The target is a phage protein from bacteria.

Target sequence: MNYEKYNGWSNYATWRINLELFSDMDVTDYFDELPTTEMLEEYVENVVFDYAGHFGLVEDYARAFLNNVNYYEILEHIKENYEHDKATENEE

Starting binder sequence: SLAAIAIRILARIVLDALDQDPDLALDLAYELGRSLEEIREEAEDEEEIEEYEEYNEIFRDILEEAARYYRDNGNEEAAEELEREVRERQ

Folding the sequences together gives this model.
């Protein structure tokens, strides 16, 4: 199967989760240290499933959707932003 | 808000299901809509009603996007069902 990017990401789920939860996040304000992929997964699951109890069948599909998320790829983008933000702070 | 973010993500999961199983996507859309109606029924003041209207608008927009997807892929029955749901949520 052709491996096709979605807006520069491995798949739609990864792109969508990064867009909704991490693209506006100030990494240095939220994380005292770089997160692990496990920490990212737990954060995403907490956000999504705090409200999923109202959504019944959708919860099963939310789990399937999140299984497609490439948290390593999200972490790599967070690392790049973290190093950039640290460099900016040091220049001041 | 976190509630609005969660609703956007859950509604986008409905859109992701379209490529795999349109009947399932309709079931998911119905389930999400029913859950939003429960939130509306719990609303007691104007601020809570405005929050519901925000959530409803997000869901309606995603249903419209899904309907366009079904039409573009030749599934007129699913498209019409979603368009009906959009009208019901005006």
């Amino acid at each position: 199967m052709n491996y096709e990017k979605y807006n520069g990401w491995s798949n739609y789920a990864t792109w969508r989760i990064n867009l909704e939860l991490f693209s506006d996040m100030d990494v240095t304000d939220y994380f005292d240290e770089l997160p692990t992929t496990e920490m990212l997964e737990e954060y995403v699951e907490n956000v999504v499933f705090d409200y999923a109890g109202h959504f019944g069948l959708v919860e099963d599909y939310a789990r399937a959707f999140l299984n497609n998320v490439n948290y390593y790829e999200i972490l790599e983008h967070i690392k790049e932003n973290y190093e950039h933000d640290k460099a900016t702070e040091n220049e001041e | 808000s976190l509630a609005a973010i969660a609703i956007r993500i859950l509604a986008r999961i409905v859109l992701d299901a379209l490529d795999q199983d349109p009947d399932l996507a309709l079931d998911l859309a119905y389930e999400l809509g029913r859950s939003l109606e429960e939130i509306r029924e719990e609303a007691e003041d104007e601020e809570e009603i405005e929050e519901y209207e925000e959530y409803n608008e997000i869901f309606r927009d995603i249903l419209e996007e899904a309907a366009r997807y079904y039409r573009d892929n030749g599934n007129e029955e699913a498209a019409e069902e979603l368009e009906r749901e959009v009208r019901e949520r005006q």

All structures and effects on binding described here are computed predictions, with no laboratory measurement behind them.

## Candidate 1: position 12

Problem: What does Arg12→Ala, in the binder's first helix, do to the starting design?

Solution: Predicted affinity rises. Arg12 lies against the target's Arg16, bringing like charges together. Alanine still touches Arg16 but is neutral, so relief of repulsion is the likely gain, and it comes even though the binder's Glu31 loses contact with the target's Phe55. This candidate becomes the working design.

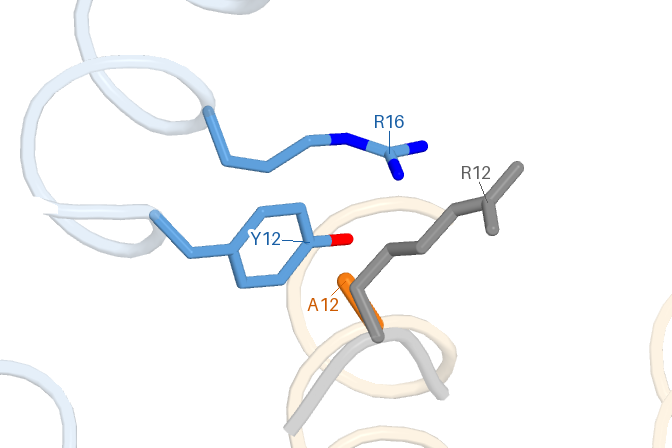
Arg12→Ala near the target's Tyr12 and Arg16, with the old side chain in gray, the new one in orange and target residues in blue. The close-ups each come from a single predicted structure, whose polar contacts are dashed; a bond that most other predictions lack is treated as absent in the text.

## Candidate 2: position 10

Problem: How does the working design respond to Leu10→Glu in the first helix?

Solution: Computed binding goes down. Leu10 rests on the target's Ala52 and Val58. Glutamate keeps Ala52 and trades Val58 for Phe55 and Leu57, while the binder's Leu2 picks up the target's Tyr51. These neighbors of the glutamate are all nonpolar, so its charge probably gives up water without finding a partner. Leu10 stays.

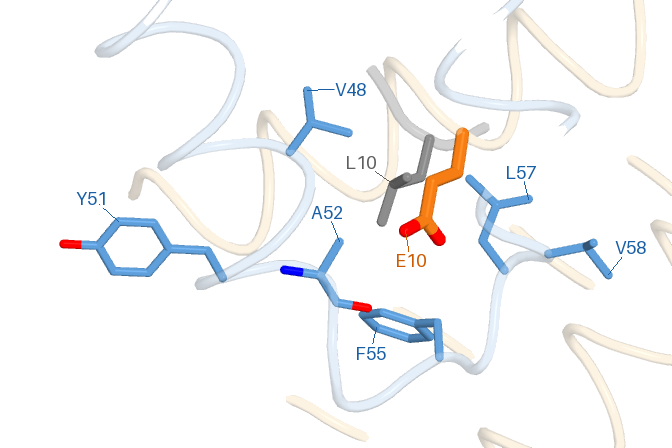
Leu10→Glu with the target's Val48, Tyr51, Ala52, Phe55, Leu57 and Val58.

## Candidate 3: positions 12 and 28

Problem: What follows from Ala12→Asp + Leu28→Thr, in the first and second helices respectively?

Solution: Predicted binding is much weaker, and the complex has no reliable placement from which to read new contacts. In the working design, Ala12 touches the target's Arg16, and Leu28 covers its Leu57, Val58 and Tyr61. Aspartate might seem a natural partner for arginine, but threonine is short and polar for that hydrophobic patch, and both favor helices less than the residues they replace. Either could be responsible, and both are dropped.

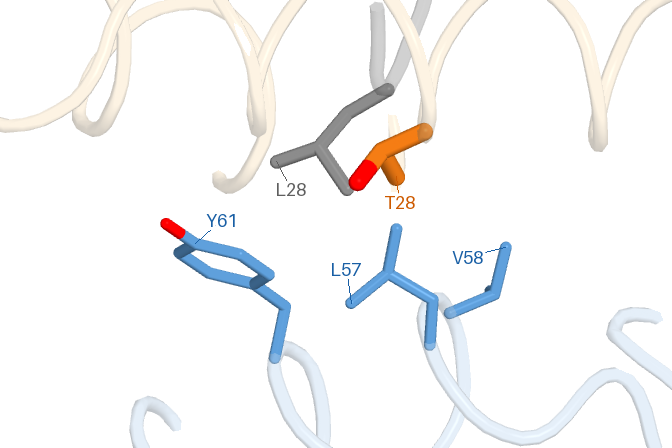
Leu28→Thr with the target's Leu57, Val58 and Tyr61.

## Candidate 4: positions 6, 24 and 27

Problem: How does the binder fare with Ala6→Phe in the first helix and Leu24→Glu + Asp27→Ser in the second?

Solution: It is expected to be a weaker binder. Ala6 touches the target's Val47 and Tyr51, whereas phenylalanine spreads over Val48, Tyr51, Ala52 and Phe55. Glu24 stays on the target's Tyr61, as leucine does, and adds a hydrogen bond to it. Ser27 loses aspartate's faint touch on Leu57, and the binder's Glu31 leaves Val58.

New contacts do not guarantee a gain. The ring may push the helices out of their best fit, or the charge at 24 may be costly, but these effects cannot be separated here. The working design is unchanged.

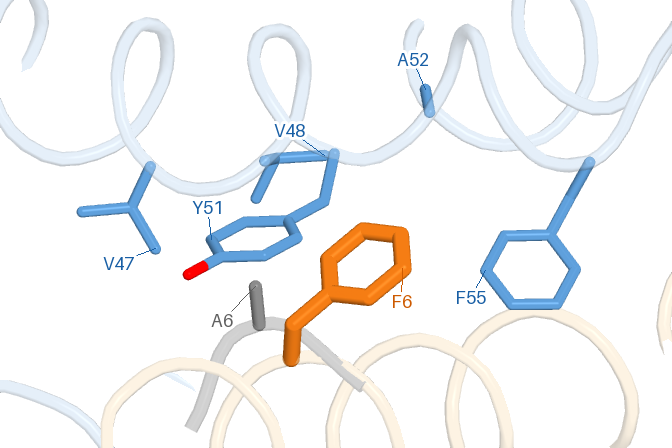
Ala6→Phe with the target's Val47, Val48, Tyr51, Ala52 and Phe55.

## Candidate 5: positions 9, 27 and 31

Problem: What is the effect of Ile9→Tyr in the first helix together with Asp27→Gln + Glu31→Asp in the second?

Solution: Predicted affinity falls sharply, and the model cannot settle on a bound arrangement. Ile9 normally sits among the target's Ile17, Glu20, Leu21 and Val48, where a long tyrosine ring may not fit. Glu31 lies on the target's Val58, which the shorter aspartate might miss, while Asp27 only grazes Leu57. Crowding at 9 is plausible but unproven, and none of the mutations is kept.

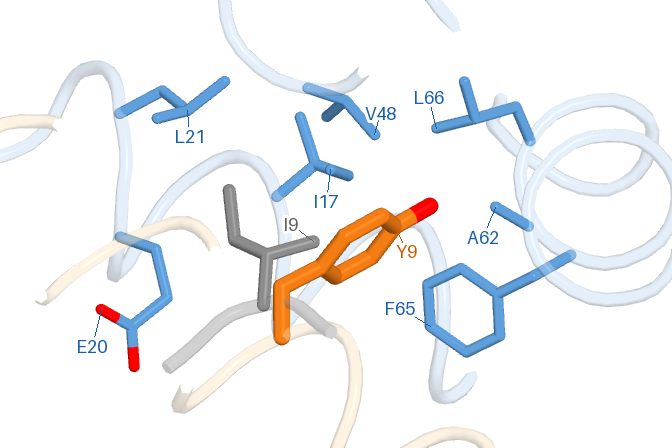
Ile9→Tyr with the target's Ile17, Glu20, Leu21, Val48, Ala62, Phe65 and Leu66.

## Candidate 6: positions 9, 16 and 32

Problem: Where do Ile9→Leu + Asp16→Asn in the first helix and Leu32→Trp in the second leave the design?

Solution: Computed binding goes down, with no trustworthy structure for the complex. Leucine matches isoleucine in size but branches differently, which could matter in the target's pocket around Ile17, Leu21 and Val48. Asp16 touches the target's Phe65, and asparagine leaves that position polar. Leu32 hardly reaches the target's Val58, so tryptophan may add bulk where it is of little use. The cause remains open, and the candidate is set aside.

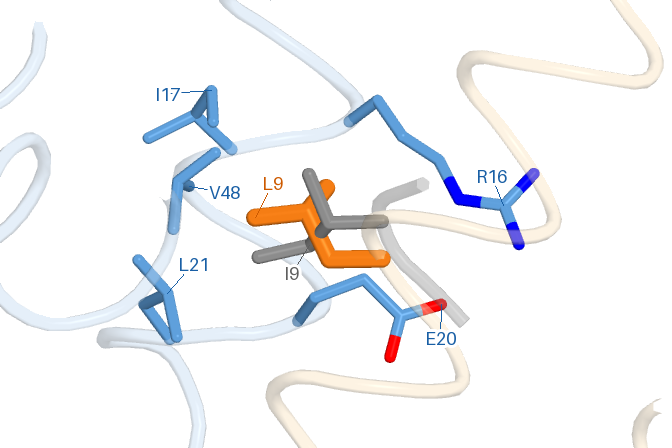
Ile9→Leu with the target's Arg16, Ile17, Glu20, Leu21 and Val48.

## Candidate 7: positions 8 and 12

Problem: What happens with Arg8→Gln + Ala12→Gly, both in the first helix?

Solution: Predicted binding is weaker, and the binder's placement becomes uncertain. Arg8 forms a salt bridge with the target's Glu20, which neutral glutamine cannot reproduce. Glycine removes the methyl group that meets the target's Arg16 and tends to loosen a helix. Either loss could explain the result, and Arg8 and Ala12 both remain.

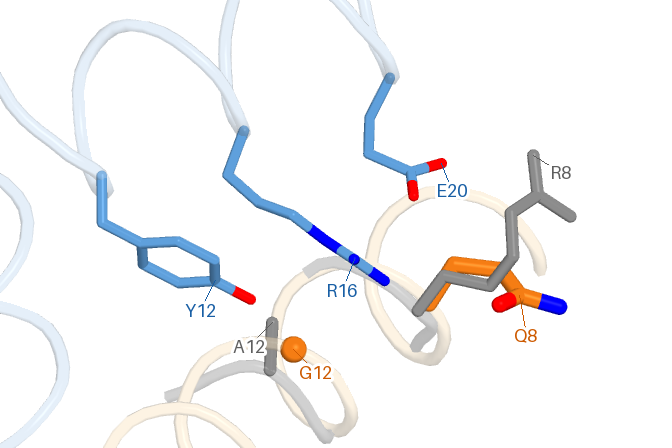
Arg8→Gln + Ala12→Gly with the target's Tyr12, Arg16 and Glu20.

## Candidate 8: position 39

Problem: Does Ile39→Trp, in the second helix, alter the prediction?

Solution: Predicted affinity holds about level. Isoleucine and tryptophan both lean on the target's Tyr51, and the larger ring finds no further partner. The position seems to have room for bulk without rewarding it, so the working design keeps Ile39.

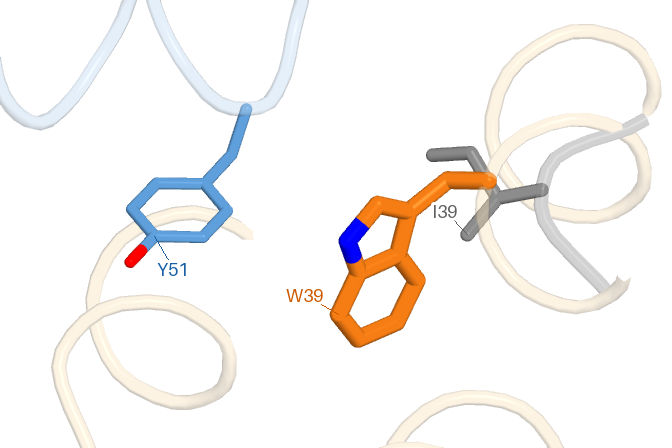
Ile39→Trp beside the target's Tyr51.

## Candidate 9: positions 16, 28 and 35

Problem: What comes of Asp16→Leu in the first helix with Leu28→Met + Ser35→Ile in the second?

Solution: The candidate is expected to be a stronger binder. Leu16 keeps aspartate's contact with the target's Phe65 and adds Tyr12. Met28 covers the target's Leu57, Val58 and Tyr61, just as leucine does. Ser35 has no lasting contact in the working design, but isoleucine reaches the target's Tyr51 and Phe55. The binder's Glu31 also gains a hydrogen bond to the backbone of the target's Val58.

Replacing polar groups with hydrocarbon beside aromatic rings probably helps, although no single mutation can take the credit. All three enter the working design.

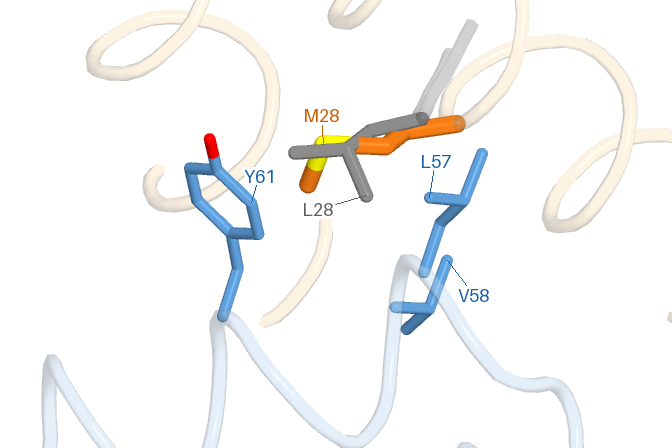
Leu28→Met with the target's Leu57, Val58 and Tyr61.

## Candidate 10: positions 17, 24 and 27

Problem: How do Ala17→Ile in the first helix and Leu24→Phe + Asp27→Asn in the second play out?

Solution: Predicted affinity falls. Ile17 touches the target's Tyr61, as alanine does. Phe24 adds Val58 to leucine's contacts with Leu57 and Tyr61, and Asn27 loses the marginal touch on Leu57. Meanwhile, the binder's Met28 comes off Leu57 and Tyr61, and Glu31 loses its hydrogen bond to the Val58 backbone. The larger side chains appear to displace useful neighbors. The mutations are discarded.

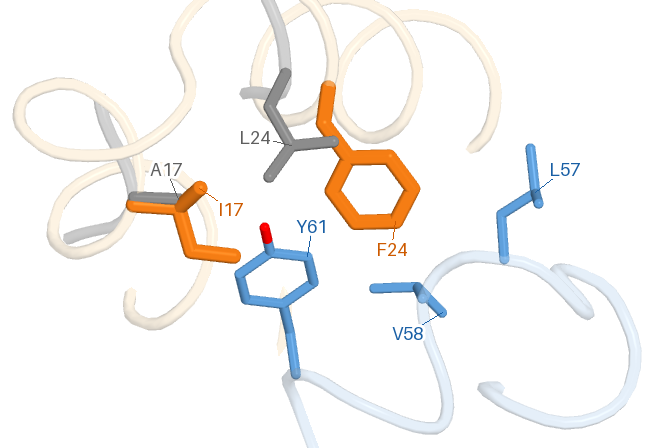
Ala17→Ile + Leu24→Phe with the target's Leu57, Val58 and Tyr61.

## Candidate 11: position 16

Problem: What does Leu16→Tyr do on its own in the first helix?

Solution: Computed binding goes down. Both side chains contact the target's Tyr12 and Phe65, so the contacts do not explain the difference. The rigid ring and its hydroxyl may simply suit the space less well. Leu16 is retained.

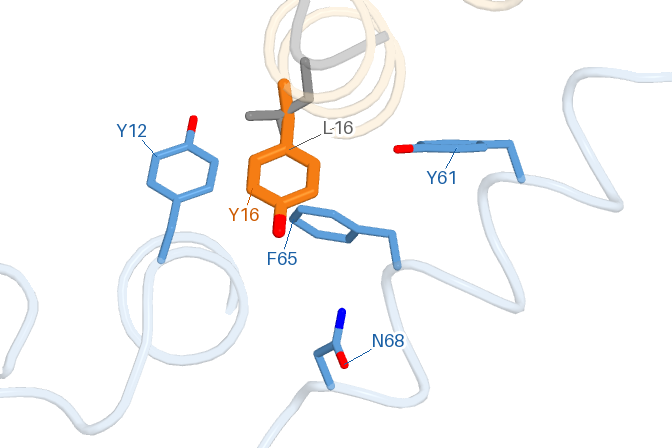
Leu16→Tyr with the target's Tyr12, Tyr61, Phe65 and Asn68.

## Candidate 12: positions 16, 24 and 35

Problem: What results from Leu16→Ile in the first helix and Leu24→Tyr + Ile35→Trp in the second?

Solution: The design is expected to be a weaker binder. Ile16 preserves the contacts with the target's Tyr12 and Phe65. Tyr24 keeps Leu57 and Tyr61 and adds a hydrogen bond to the Leu57 backbone. Trp35 holds Tyr51 but swaps Phe55 for His54. Elsewhere, the binder's Leu10 gains Phe55, Ala6 loses Val47, and Glu31 loses both its packing and its hydrogen bond with Val58.

As in candidate 10, added bulk coincides with a disturbed Glu31, which may outweigh the gains. The working design stands.

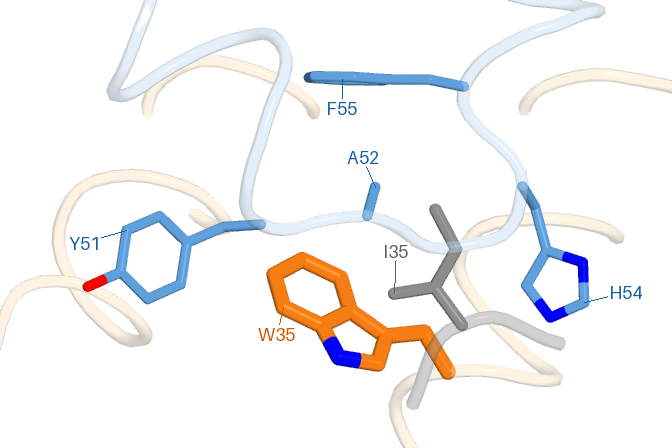
Ile35→Trp with the target's Tyr51, Ala52, His54 and Phe55.

## Candidate 13: positions 5, 13 and 44

Problem: How does the binder respond to Ile5→Ala + Ile13→Val in the first helix and Glu44→Thr in a loop?

Solution: Predicted binding is stronger. Ala5 keeps isoleucine's contact with the target's Glu20 but gives up Leu21. Val13 meets the same Tyr61, Ala62 and Phe65 as Ile13, and neither residue at 44 engages the target steadily. The contacts offer no clear reason for the gain, though smaller side chains might let the helix seat more comfortably. All three mutations are carried forward.

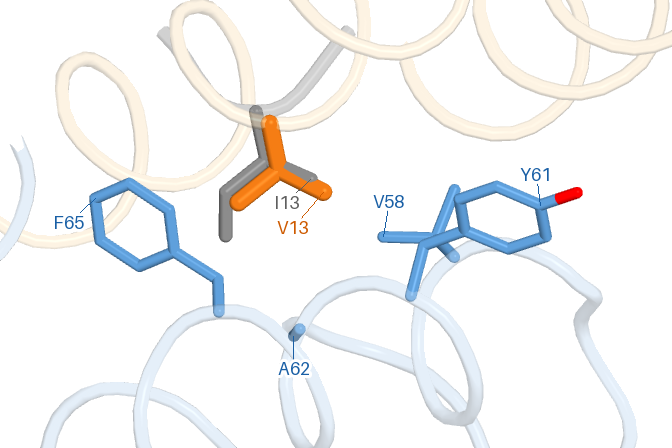
Ile13→Val with the target's Val58, Tyr61, Ala62 and Phe65.

## Candidate 14: positions 34 and 66

Problem: What changes with Arg34→Glu in the second helix and Ala66→Met in the third?

Solution: Computed binding goes up. Arg34 has no stable target contact, whereas Glu34 lies against the target's Phe55, now joined by the binder's Glu31 and Glu38. The binder's Asp21 gains a hydrogen bond to the target's Tyr61 as Leu24 leaves that ring. Position 66 has no steady contact before or after.

The glutamates' methylene groups may give Phe55 a better surface to rest on, but an indirect effect of Met66 cannot be excluded. Both mutations join the working design.

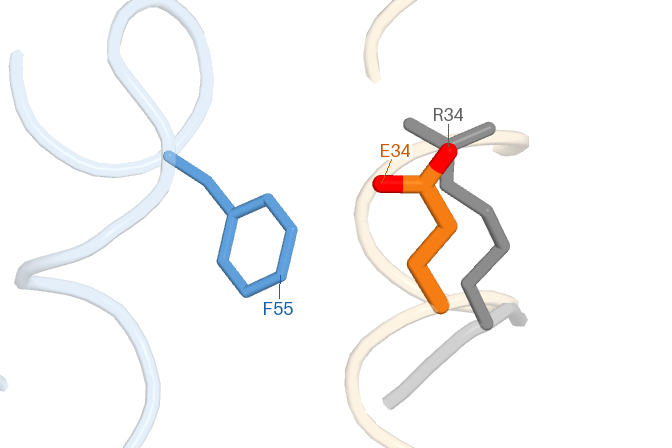
Arg34→Glu beside the target's Phe55.

## Candidate 15: positions 6 and 28

Problem: What is the outcome of Ala6→Tyr in the first helix with Met28→His in the second?

Solution: Predicted affinity falls steeply, and no dependable bound structure emerges. Ala6 sits against the target's Tyr51, and a ring here may crowd the interface, as suspected in candidate 4. Histidine puts a polar ring where methionine covers the target's Leu57, Val58 and Tyr61, recalling the polar threonine of candidate 3. Neither mutation is tested alone, and neither is adopted.

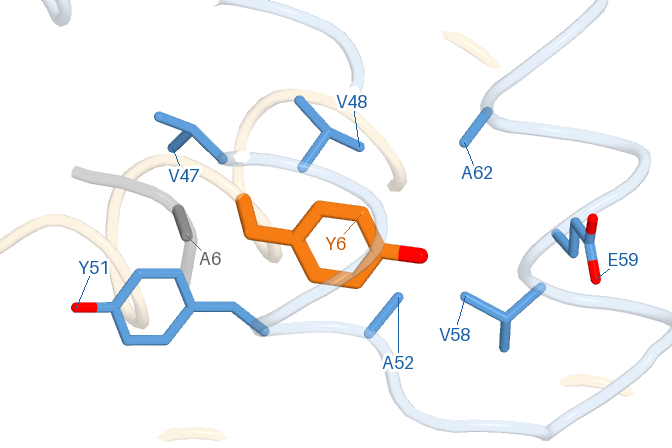
Ala6→Tyr with the target's Val47, Val48, Tyr51, Ala52, Val58, Glu59 and Ala62.

## Candidate 16: position 31

Problem: What does Glu31→Val do in the second helix?

Solution: Computed binding goes down by a wide margin. Glu31 lies on the target's Phe55, Leu57 and Val58 and hydrogen-bonds to the backbone of Leu57 and Val58. Valine still touches Phe55 and Val58 but cannot form those bonds. The binder's Asp21 also loses its bond to Tyr61 and Glu38 leaves Phe55, while Ala12 gains the target's Tyr12 and Leu24 regains Tyr61.

Leu57 and Val58 lie at the start of a target helix, where backbone NH groups lack their usual partners. The glutamate probably caps them, which would explain its value amid hydrophobic side chains. Glu31 stays.

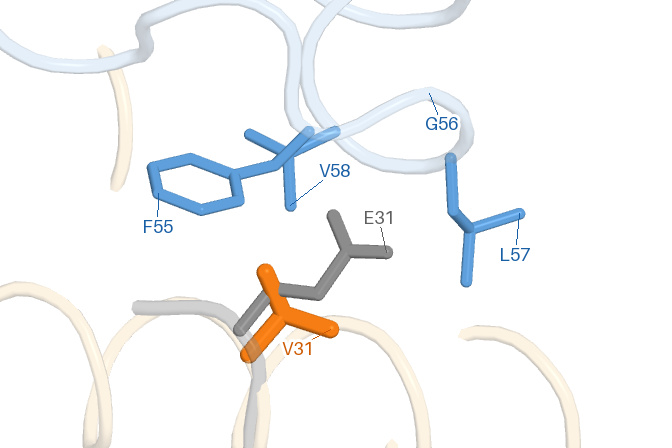
Glu31→Val with the target's Phe55, Gly56, Leu57 and Val58.

## The resulting design

Candidate 14 is the best overall, with a confidently modelled interface and much stronger predicted binding than the start. It carries Ile5→Ala + Arg12→Ala + Ile13→Val + Asp16→Leu + Leu28→Met + Arg34→Glu + Ser35→Ile + Glu44→Thr + Ala66→Met.

Final sequence: SLAAAAIRILAAVVLLALDQDPDLALDMAYELGEILEEIREEATDEEEIEEYEEYNEIFRDILEEMARYYRDNGNEEAAEELEREVRERQ

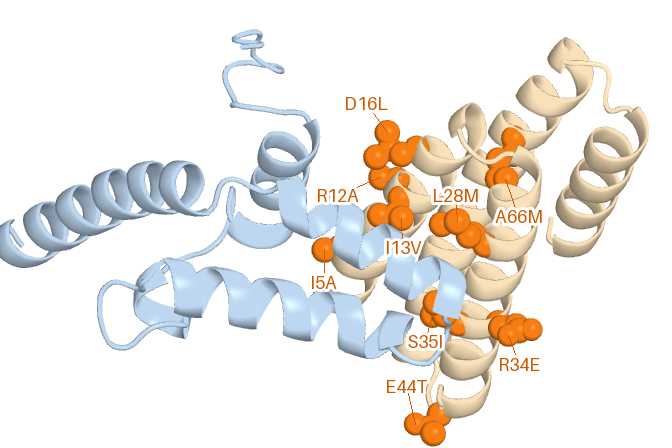
The whole final complex, with the target in pale blue, the binder in pale orange and side chains that differ from the start as orange spheres.

## What this target wants

The predictions favor two helices that present mostly nonpolar side chains of modest size. In the binder's first helix, Ala6 meets the target's Tyr51, Ile9 sits among Ile17, Leu21 and Val48, Leu10 rests on Ala52, Val13 meets Tyr61, Ala62 and Phe65, and Leu16 covers Tyr12 and Phe65. In the second, Met28 covers the target's Leu57, Val58 and Tyr61, while Ile35 lies on Tyr51 and Phe55.

Polar groups are favored where they have a specific partner: the binder's Glu31 with the backbone of Leu57 and Val58, its Arg8 with Glu20, and its Asp21 with Tyr61. Of these, Glu31 has the clearest support. Position 12, facing the target's Arg16, does best as alanine.

Single mutations argue against arginine at binder position 12, glutamate at 10, tyrosine at 16 and valine at 31. With less certainty, combined mutations argue against aromatic rings at 6, 9, 24 and 35 and polar residues at 28. Overall, the predictions favor a close fit that preserves the backbone hydrogen bonds over extra contacts gained through bulk.